Q: The target is a DUF7344 domain-containing protein from Halobacteria, possibly just one domain of it.

Target sequence: MREDASRMAEDTWESLLTAISDPYRRQLLVALLDHNPQDDADLDPLDVVAETERESTVLESELVHNHLPKLDAMEIIRWDRDSGEISTGPEWDEVAPILELIHDHREDLPDGWL

Starting minibinder: PPPFPEMFKNLPPEEREKRMRQYMVIREELIEKFGFKYDYDPNDPEFREEIERRARELLYVLFN

Predicted complex (target, then binder):
């Protein structure tokens, strides 16, 4: 049995790198870091990425057909197809510390990363 | 992922120095955080190599 408290699994590490390789997926994951789970509703991905000012029809199609299924399959998020909302998935606690470190250093990253 | 100097080689000298400083700050924080997360043993070279590999892989994604 693998000791989860000591090391992140290599498959989870590779999923994290894949998840953050896309600007929209990065925006979704950072929004989940800041989201208070005690708020009235889970996070609506269209509200998060609409702040990027892309056309909403094209963006919605990319979210529904690419980004959300990918993050959900990696078990980093849970995507509720009925409500359209997202929340943290089973692998979230493993990846969140790395996402927090990245977010804390966002001003040192290249322009446009976030 | 390429080694750290390779990913900056096409930048002007002043931009390369700025990126180098940013990269080194984040690298140090990653190595420290990985050591804490993975119950760091400073005398285990295989563990140190794994932490440095993951830091390089993450930094490649962050800066490319």
């Amino acid at each position: 049995m693998r000791e989860d408290a000591s090391r992140m699994a290599e498959d989870t590490w590779e999923s994290l790198l894949t998840a953050i390789s896309d600007p929209y997926r990065r925006q979704l994951l950072v929004a989940l870091l800041d989201h208070n789970p005690q708020d009235d509703a889970d996070l609506d991905p269209l509200d998060v990425v609409a702040e990027t000012e892309r056309e909403s029809t094209v963006l919605e199609s990319e979210l529904v057909h690419n980004h959300l299924p990918k993050l959900d399959a990696m078990e980093i998020i849970r995507w509720d197809r009925d409500s359209g909302e997202i929340s943290t998935g089973p692998e979230w606690d493993e990846v969140a510390p790395i996402l927090e470190l990245i977010h804390d250093h966002r001003e040192d990253l290249p322009d446009g990363w976030l | 992922p390429p080694p750290f100097p390779e990913m900056f080689k096409n930048l002007p000298p002043e931009e390369r120095e700025k990126r180098m400083r940013q990269y080194m700050v984040i690298r140090e924080e990653l190595i420290e955080k990985f050591g804490f997360k993975y119950d760091y043993d400073p005398n285990d070279p295989e563990f140190r190599e794994e932490i440095e590999r993951r830091a390089r892989e993450l930094l490649y994604v962050l800066f490319n």

A: All structures and outcomes here are computed, and the verdicts on binding rest on predicted interface quality without experimental support.

Q: The starting design is the reference. What happens with Lys33Trp + Phe34Ile + Arg54Ala in the binder?

A: The predicted effect is negative. In the binder's second helix, Trp33 trades the target's Leu101 for Trp13, Leu16, Pro97 and Ile98, while Ile34 loses Ile98. In the third helix, Ala54 gives up arginine's salt bridge to target Glu10 and hydrogen bond to the Met8 backbone. Those losses may outweigh tryptophan's wider reach.

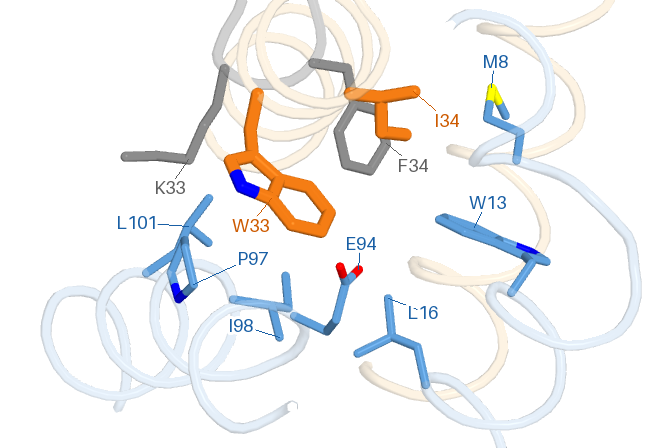
Lys33Trp and Phe34Ile near target Met8, Trp13, Ile98 and Leu101, with old side chains gray, new ones orange and target residues blue. Only one of the repeated predictions is pictured each time, with dashes for its possible hydrogen bonds; the text follows the consensus of the predictions, so the two can differ.

Q: What about Arg19Thr + Glu29Phe + Leu30Ser, all in the second helix?

A: These have a negative predicted effect. Phe29 meets the same target residues as glutamate, Leu101 and His105. Thr19 loses a faint contact with target Pro110, and Ser30, like leucine, only grazes Leu101. Such small differences do not explain the decline.

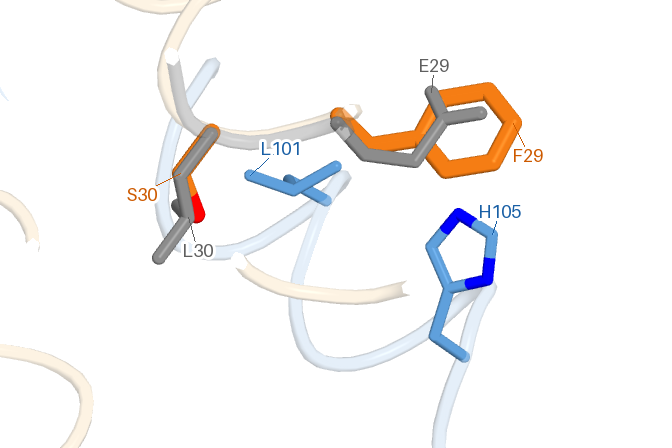
Glu29Phe and Leu30Ser beside target Leu101 and His105.

Q: How does Gln22Phe + Lys33Met + Glu46Asp fare?

A: The predicted effect is positive, and this becomes the reference. Gln22 rests against target Asp108, whereas Phe22 also covers His105 and Leu109. Met33 keeps target Leu101 and adds Pro97 and Ile98, an oily patch that plausibly suits an uncharged chain. Position 46 has no lasting contact either way. Better nonpolar burial is a likely reason, though the credit cannot be divided.

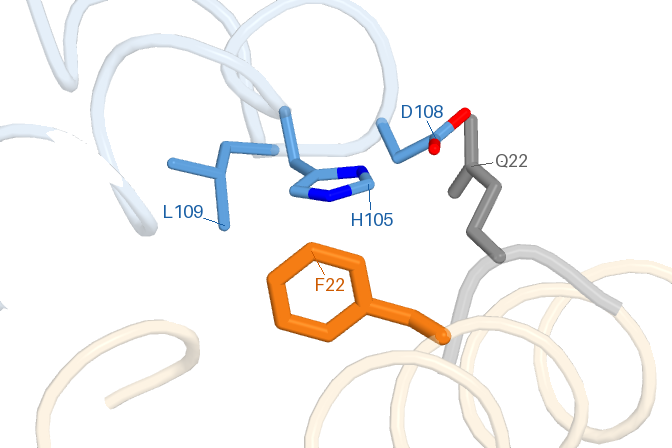
Gln22Phe with target His105, Asp108 and Leu109.

Q: And Phe22His + Leu30Gln + Tyr38Arg?

A: The predicted effect is strongly negative, and the binder cannot be placed reliably. In the reference, Phe22 covers target His105, Asp108 and Leu109, Leu30 touches Leu101, and Tyr38 lies along target residues 6 to 8, hydrogen bonding to the Met8 backbone and Glu94. Making all three more polar may weaken several footholds at once.

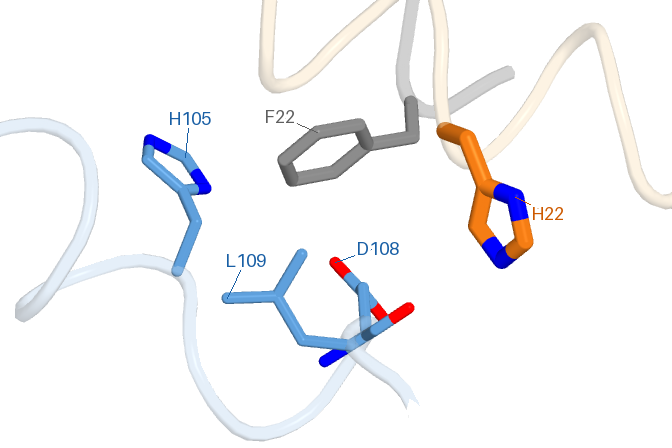
Phe22His near target His105, Asp108 and Leu109, with the variant laid onto the earlier design's pose.

Q: What does Arg54Tyr + Leu62Met + Phe63Trp do to the third helix's fit?

A: The predicted effect is roughly neutral, so the reference stays. Tyr54 replaces the salt bridge to target Glu10 with a hydrogen bond to its backbone, and stays against Trp13. Met62 and Trp63 keep their predecessors' partners around the target's Leu109. The binder shifts, and its Arg21 pairs with target Asp108 while its Glu29 loses a hydrogen bond to His105, so gains and losses may cancel.

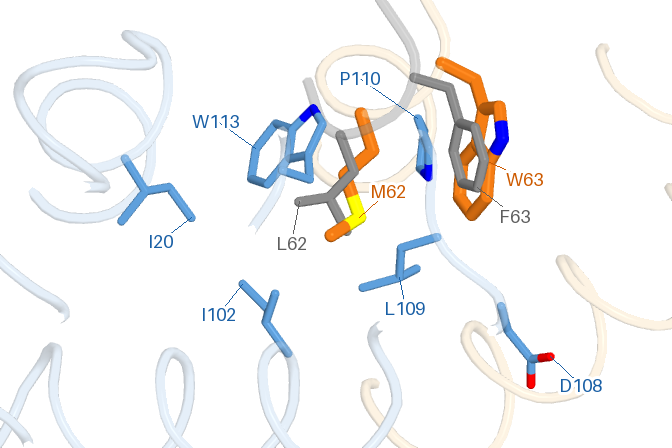
Leu62Met and Phe63Trp near target Ile102, Leu109, Pro110 and Trp113.

Q: What comes of Glu29Asp + Glu50Thr + Arg54Tyr?

A: The prediction hardly moves, and nothing is kept. Tyr54 again bonds to the backbone of target Glu10. Thr50 removes a negative charge near Glu10 but loses contact with target Arg7, and the shorter Asp29 drops the hydrogen bond to target His105. These may offset one another.

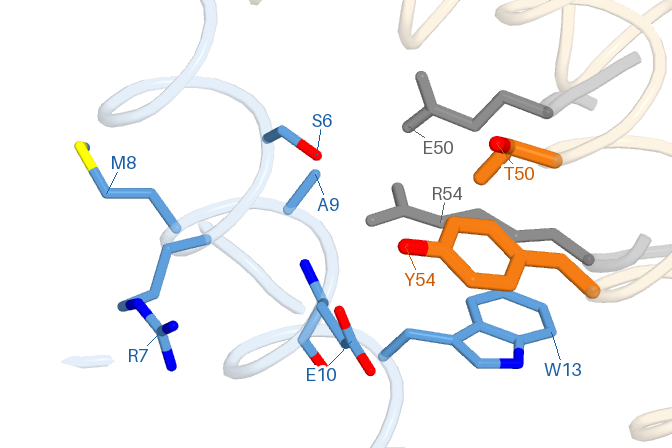
Arg54Tyr and Glu50Thr near target Arg7, Met8, Glu10 and Trp13.

Q: How about Met33Trp + Tyr38Thr + Arg54Met?

A: The predicted effect is about neutral, leaving the reference in place. The binder repositions, with Trp33 leaving target Pro97 and Leu101 for Ala9, Thr12 and Trp13, and bonding to the Glu94 backbone. Thr38 retains only target Ser6, and Met54 only Trp13. The large ring may make up for the hydrogen bonds lost at both positions.

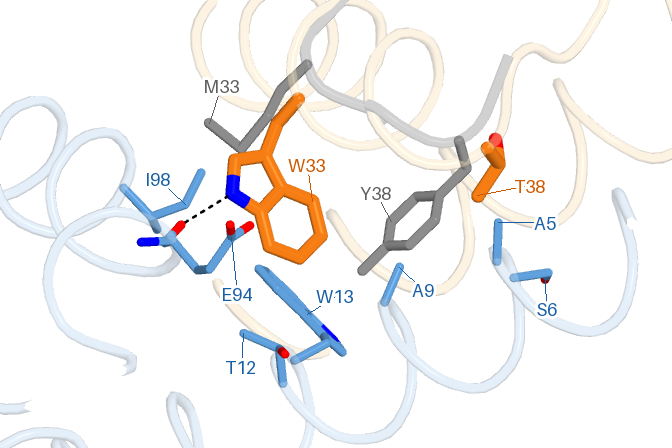
Met33Trp and Tyr38Thr near target Ser6, Trp13, Glu94 and Ile98, with the old binder laid onto the new pose.

Q: What follows from Lys37Asn + Tyr38Glu + Arg54Trp?

A: A negative predicted effect. Asn37, late in the second helix, loses lysine's salt bridge to target Glu94. Glu38 merely brushes target Arg2 and Ala5, without tyrosine's hydrogen bonds. Trp54 lies against target Ala9, Glu10 and Trp13 but forms none of arginine's polar links. Together these losses probably cost more than the new ring returns.

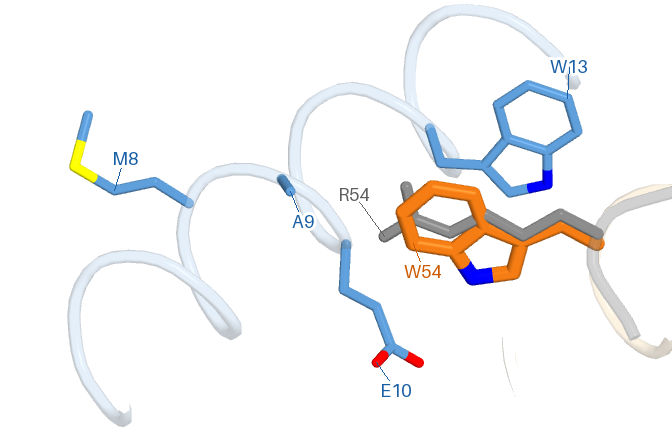
Arg54Trp with target Met8, Ala9, Glu10 and Trp13.

Q: Where does Val25Leu + Glu29Met + Arg53Tyr lead?

A: In the prediction, the effect is negative. Leu25 reaches target Leu101 and His105, where valine only skims His105, and Met29 exchanges the His105 hydrogen bond for Pro97 and Ile98. But Tyr53 loses arginine's salt bridge to target Glu10, and the binder shifts, breaking its Tyr38 bond to the Met8 backbone. The added nonpolar contact apparently does not compensate.

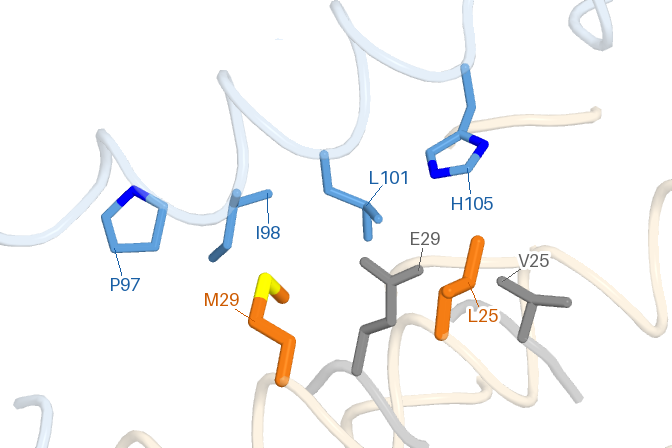
Glu29Met and Val25Leu beside target Pro97, Ile98, Leu101 and His105.

Q: What does Val61Trp do alone?

A: Its predicted effect is negative. Near the end of the third helix, Val61 nestles against target Leu17, Ile20 and Ser21. Tryptophan keeps Leu17 and Ser21 but loses Ile20, suggesting that a compact nonpolar side chain fits this spot better.

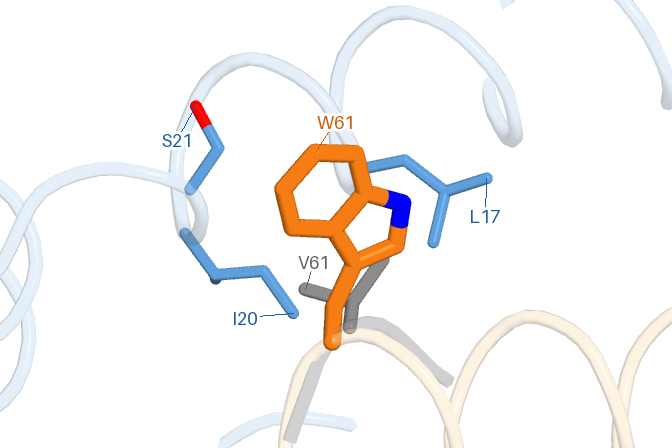
Val61Trp against target Leu17, Ile20 and Ser21.

Q: What is the result of Tyr40Phe + Glu50Met + Leu62Ile?

A: The predicted effect is positive, and all three enter the reference. Ile62 trades target Ile102 for Pro110, keeps Leu109 and Trp113, and hydrogen bonds through its backbone to Trp113. Met50 has no stable partner but removes the negative charge near target Glu10. Phe40, in the loop between the helices, gives up tyrosine's hydrogen bond to target Arg7. Reduced repulsion or a better fit at the target's tail could be responsible.

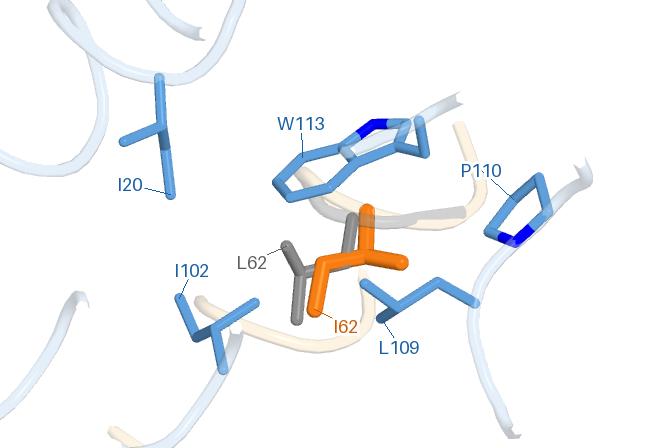
Leu62Ile among target Ile102, Leu109, Pro110 and Trp113.

Q: And Glu29Leu by itself?

A: Here the predicted effect is negative. Both side chains rest on target Leu101, so the contacts offer no explanation. A more hydrophobic residue is not automatically better, even beside a leucine.

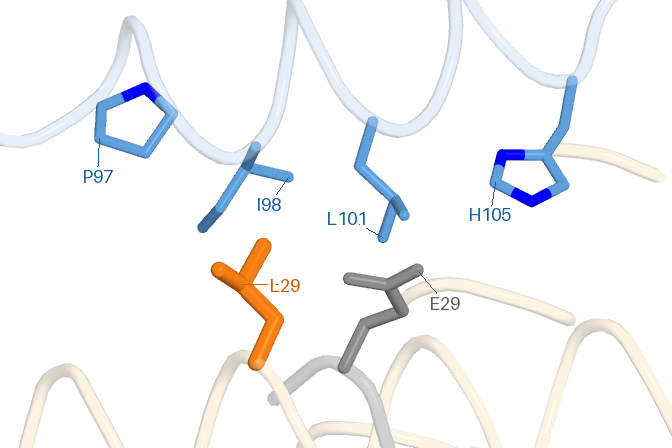
Glu29Leu near target Pro97, Ile98, Leu101 and His105.

Q: What happens with Phe22Lys + Ile26Val + Phe34Met?

A: The predicted effect is large and negative. Lys22 keeps only target Asp108, losing His105 and Leu109. Val26 withdraws from target Leu101, and Met34 only skims Trp13 and Ile98, where phenylalanine sits against Met8 and Ile98. The second helix seems to lose nonpolar grip along its length.

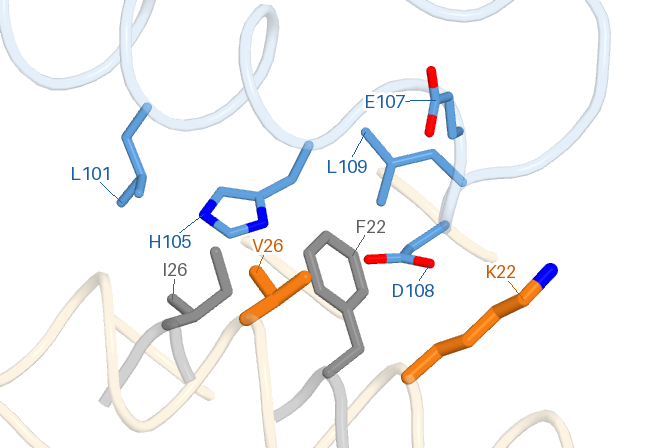
Phe22Lys and Ile26Val near target Leu101, His105, Asp108 and Leu109.

Q: How does Arg53Tyr + Arg54Leu + Val61Lys compare?

A: This round has a negative predicted effect. Both arginines' salt bridges to target Glu10 disappear, although Leu54 stays against Trp13. Lys61 keeps target Leu17 but loses Ile20 and Ser21. Leaving the acid unpaired and putting a charge beside nonpolar residues could each hurt.

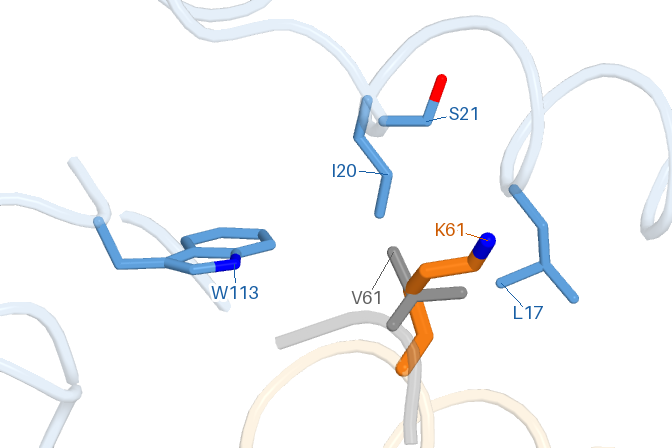
Val61Lys near target Leu17, Ile20 and Ser21.

Q: What about Leu30Tyr + Asp44Met + Arg54Tyr?

A: The effect is predicted to be strongly negative. Tyr30 presses against target Trp13 and Ile98, where leucine only brushes Ile98 and Leu101. Tyr54 swaps arginine's salt bridge for hydrogen bonds to the side chain and backbone of target Glu10. Loop position 44 stays out of steady contact. Crowding at position 30 or a disturbed loop is conceivable, but the contacts do not account for so large a drop.

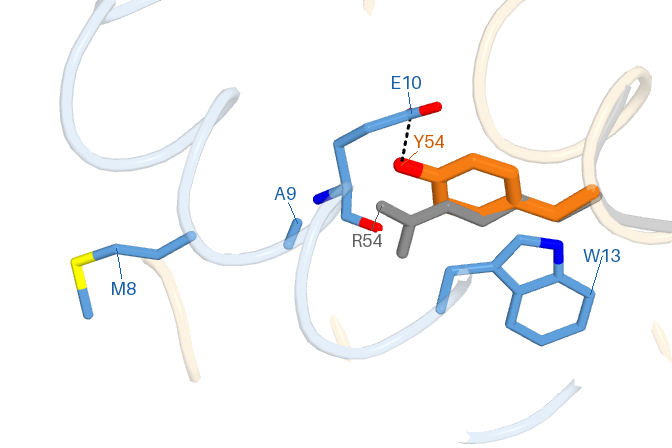
Arg54Tyr with target Met8, Ala9, Glu10 and Trp13.

Q: What does Arg53Glu + Glu57Pro + Phe63Met bring?

A: A strongly negative predicted effect. Glu53 loses the salt bridge to target Glu10, as does the binder's unchanged Arg54. Pro57 loses glutamate's hydrogen bond to target Trp13 and, lacking a backbone NH, may distort the third helix. Met63 keeps target Pro110 and adds Leu109, making it a less obvious suspect.

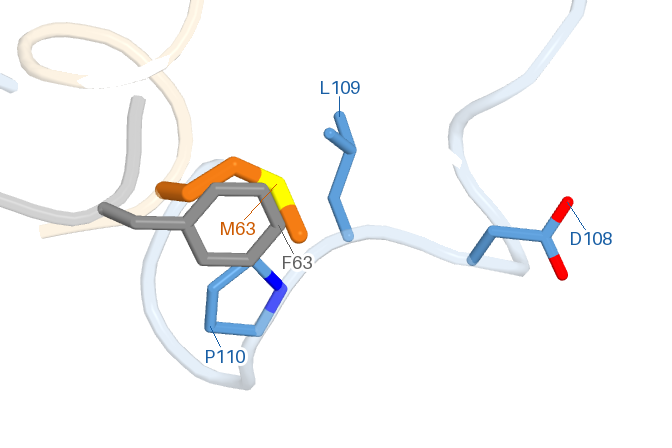
Phe63Met near target Asp108, Leu109 and Pro110.

Q: What does Arg54Tyr do on its own?

A: The predicted effect is positive, and the reference takes it up. Arginine's salt bridge to target Glu10 and bond to the Met8 backbone give way to a ring lying against Glu10 and Trp13, hydrogen bonded to both the side chain and backbone of Glu10. The binder's Leu30 also gains Trp13. Tyrosine probably succeeds by combining a flat surface with a hydroxyl. Companion changes, or a different reference, may mask that benefit in the earlier rounds.

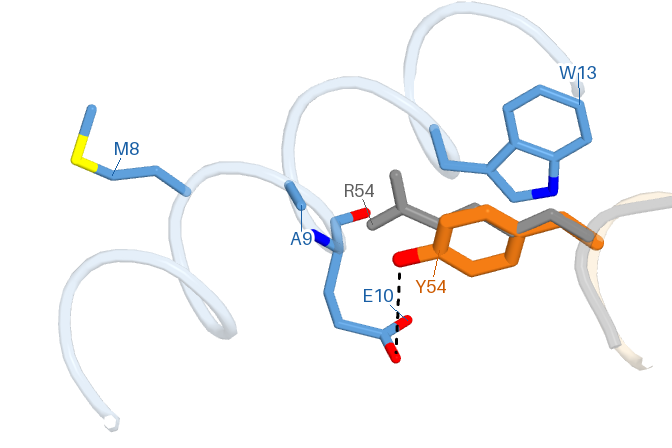
Arg54Tyr alone, beside target Met8, Ala9, Glu10 and Trp13.

Q: What does Phe34Ala do on its own?

A: Its predicted effect is strongly negative. Phe34 sits against target Ala9 and Trp13, while alanine holds on to neither, and the binder's Tyr38 loses a hydrogen bond to target Thr12. The ring appears to anchor this end of the second helix.

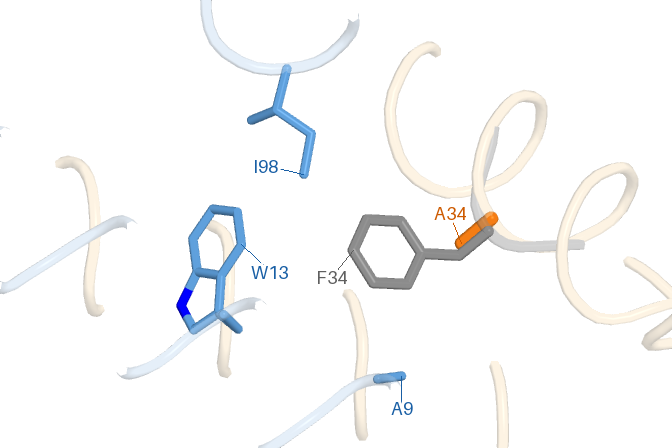
Phe34Ala near target Ala9, Trp13 and Ile98.

Q: Which design is best overall?

A: The one carrying Gln22Phe + Lys33Met + Tyr40Phe + Glu46Asp + Glu50Met + Arg54Tyr + Leu62Ile. Its predicted interface is confident and far better than the starting one.

Final sequence: PPPFPEMFKNLPPEEREKRMRFYMVIREELIEMFGFKYDFDPNDPDFREMIERYARELLYVIFN

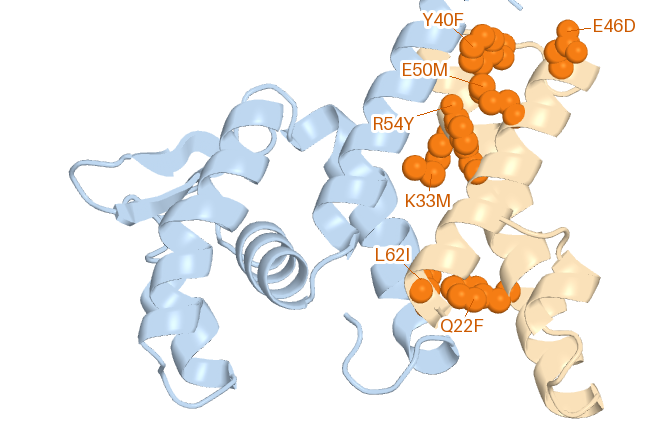
The whole final complex, with the target pale blue, the binder pale orange and side chains that differ from the start as orange spheres.

Q: What does this target want from a binder?

A: The predictions favor nonpolar coverage with polar partners at its edge. The clearest evidence, from single changes, is for the binder's Phe34 and Tyr54 around target Trp13, with the tyrosine bonding to Glu10, and for compact Val61 against target Ile20. Glu29 also does better than leucine.

Support for the rest comes from grouped changes or contacts alone. The binder's Phe22 covers target His105 and Leu109, Met33 covers Pro97 and Ile98, Leu58 meets Trp13 and Ile102, and Ile62 and Phe63 hold the tail around Pro110. Its Tyr38 lies along the target's first helix, while Arg53 and Lys37 pair with target Glu10 and Glu94.

The predictions disfavor shrinking position 34 and adding bulk at 61. Less certainly, they argue against polar replacements at 22, losing the positive charge at 53, and proline within the third helix.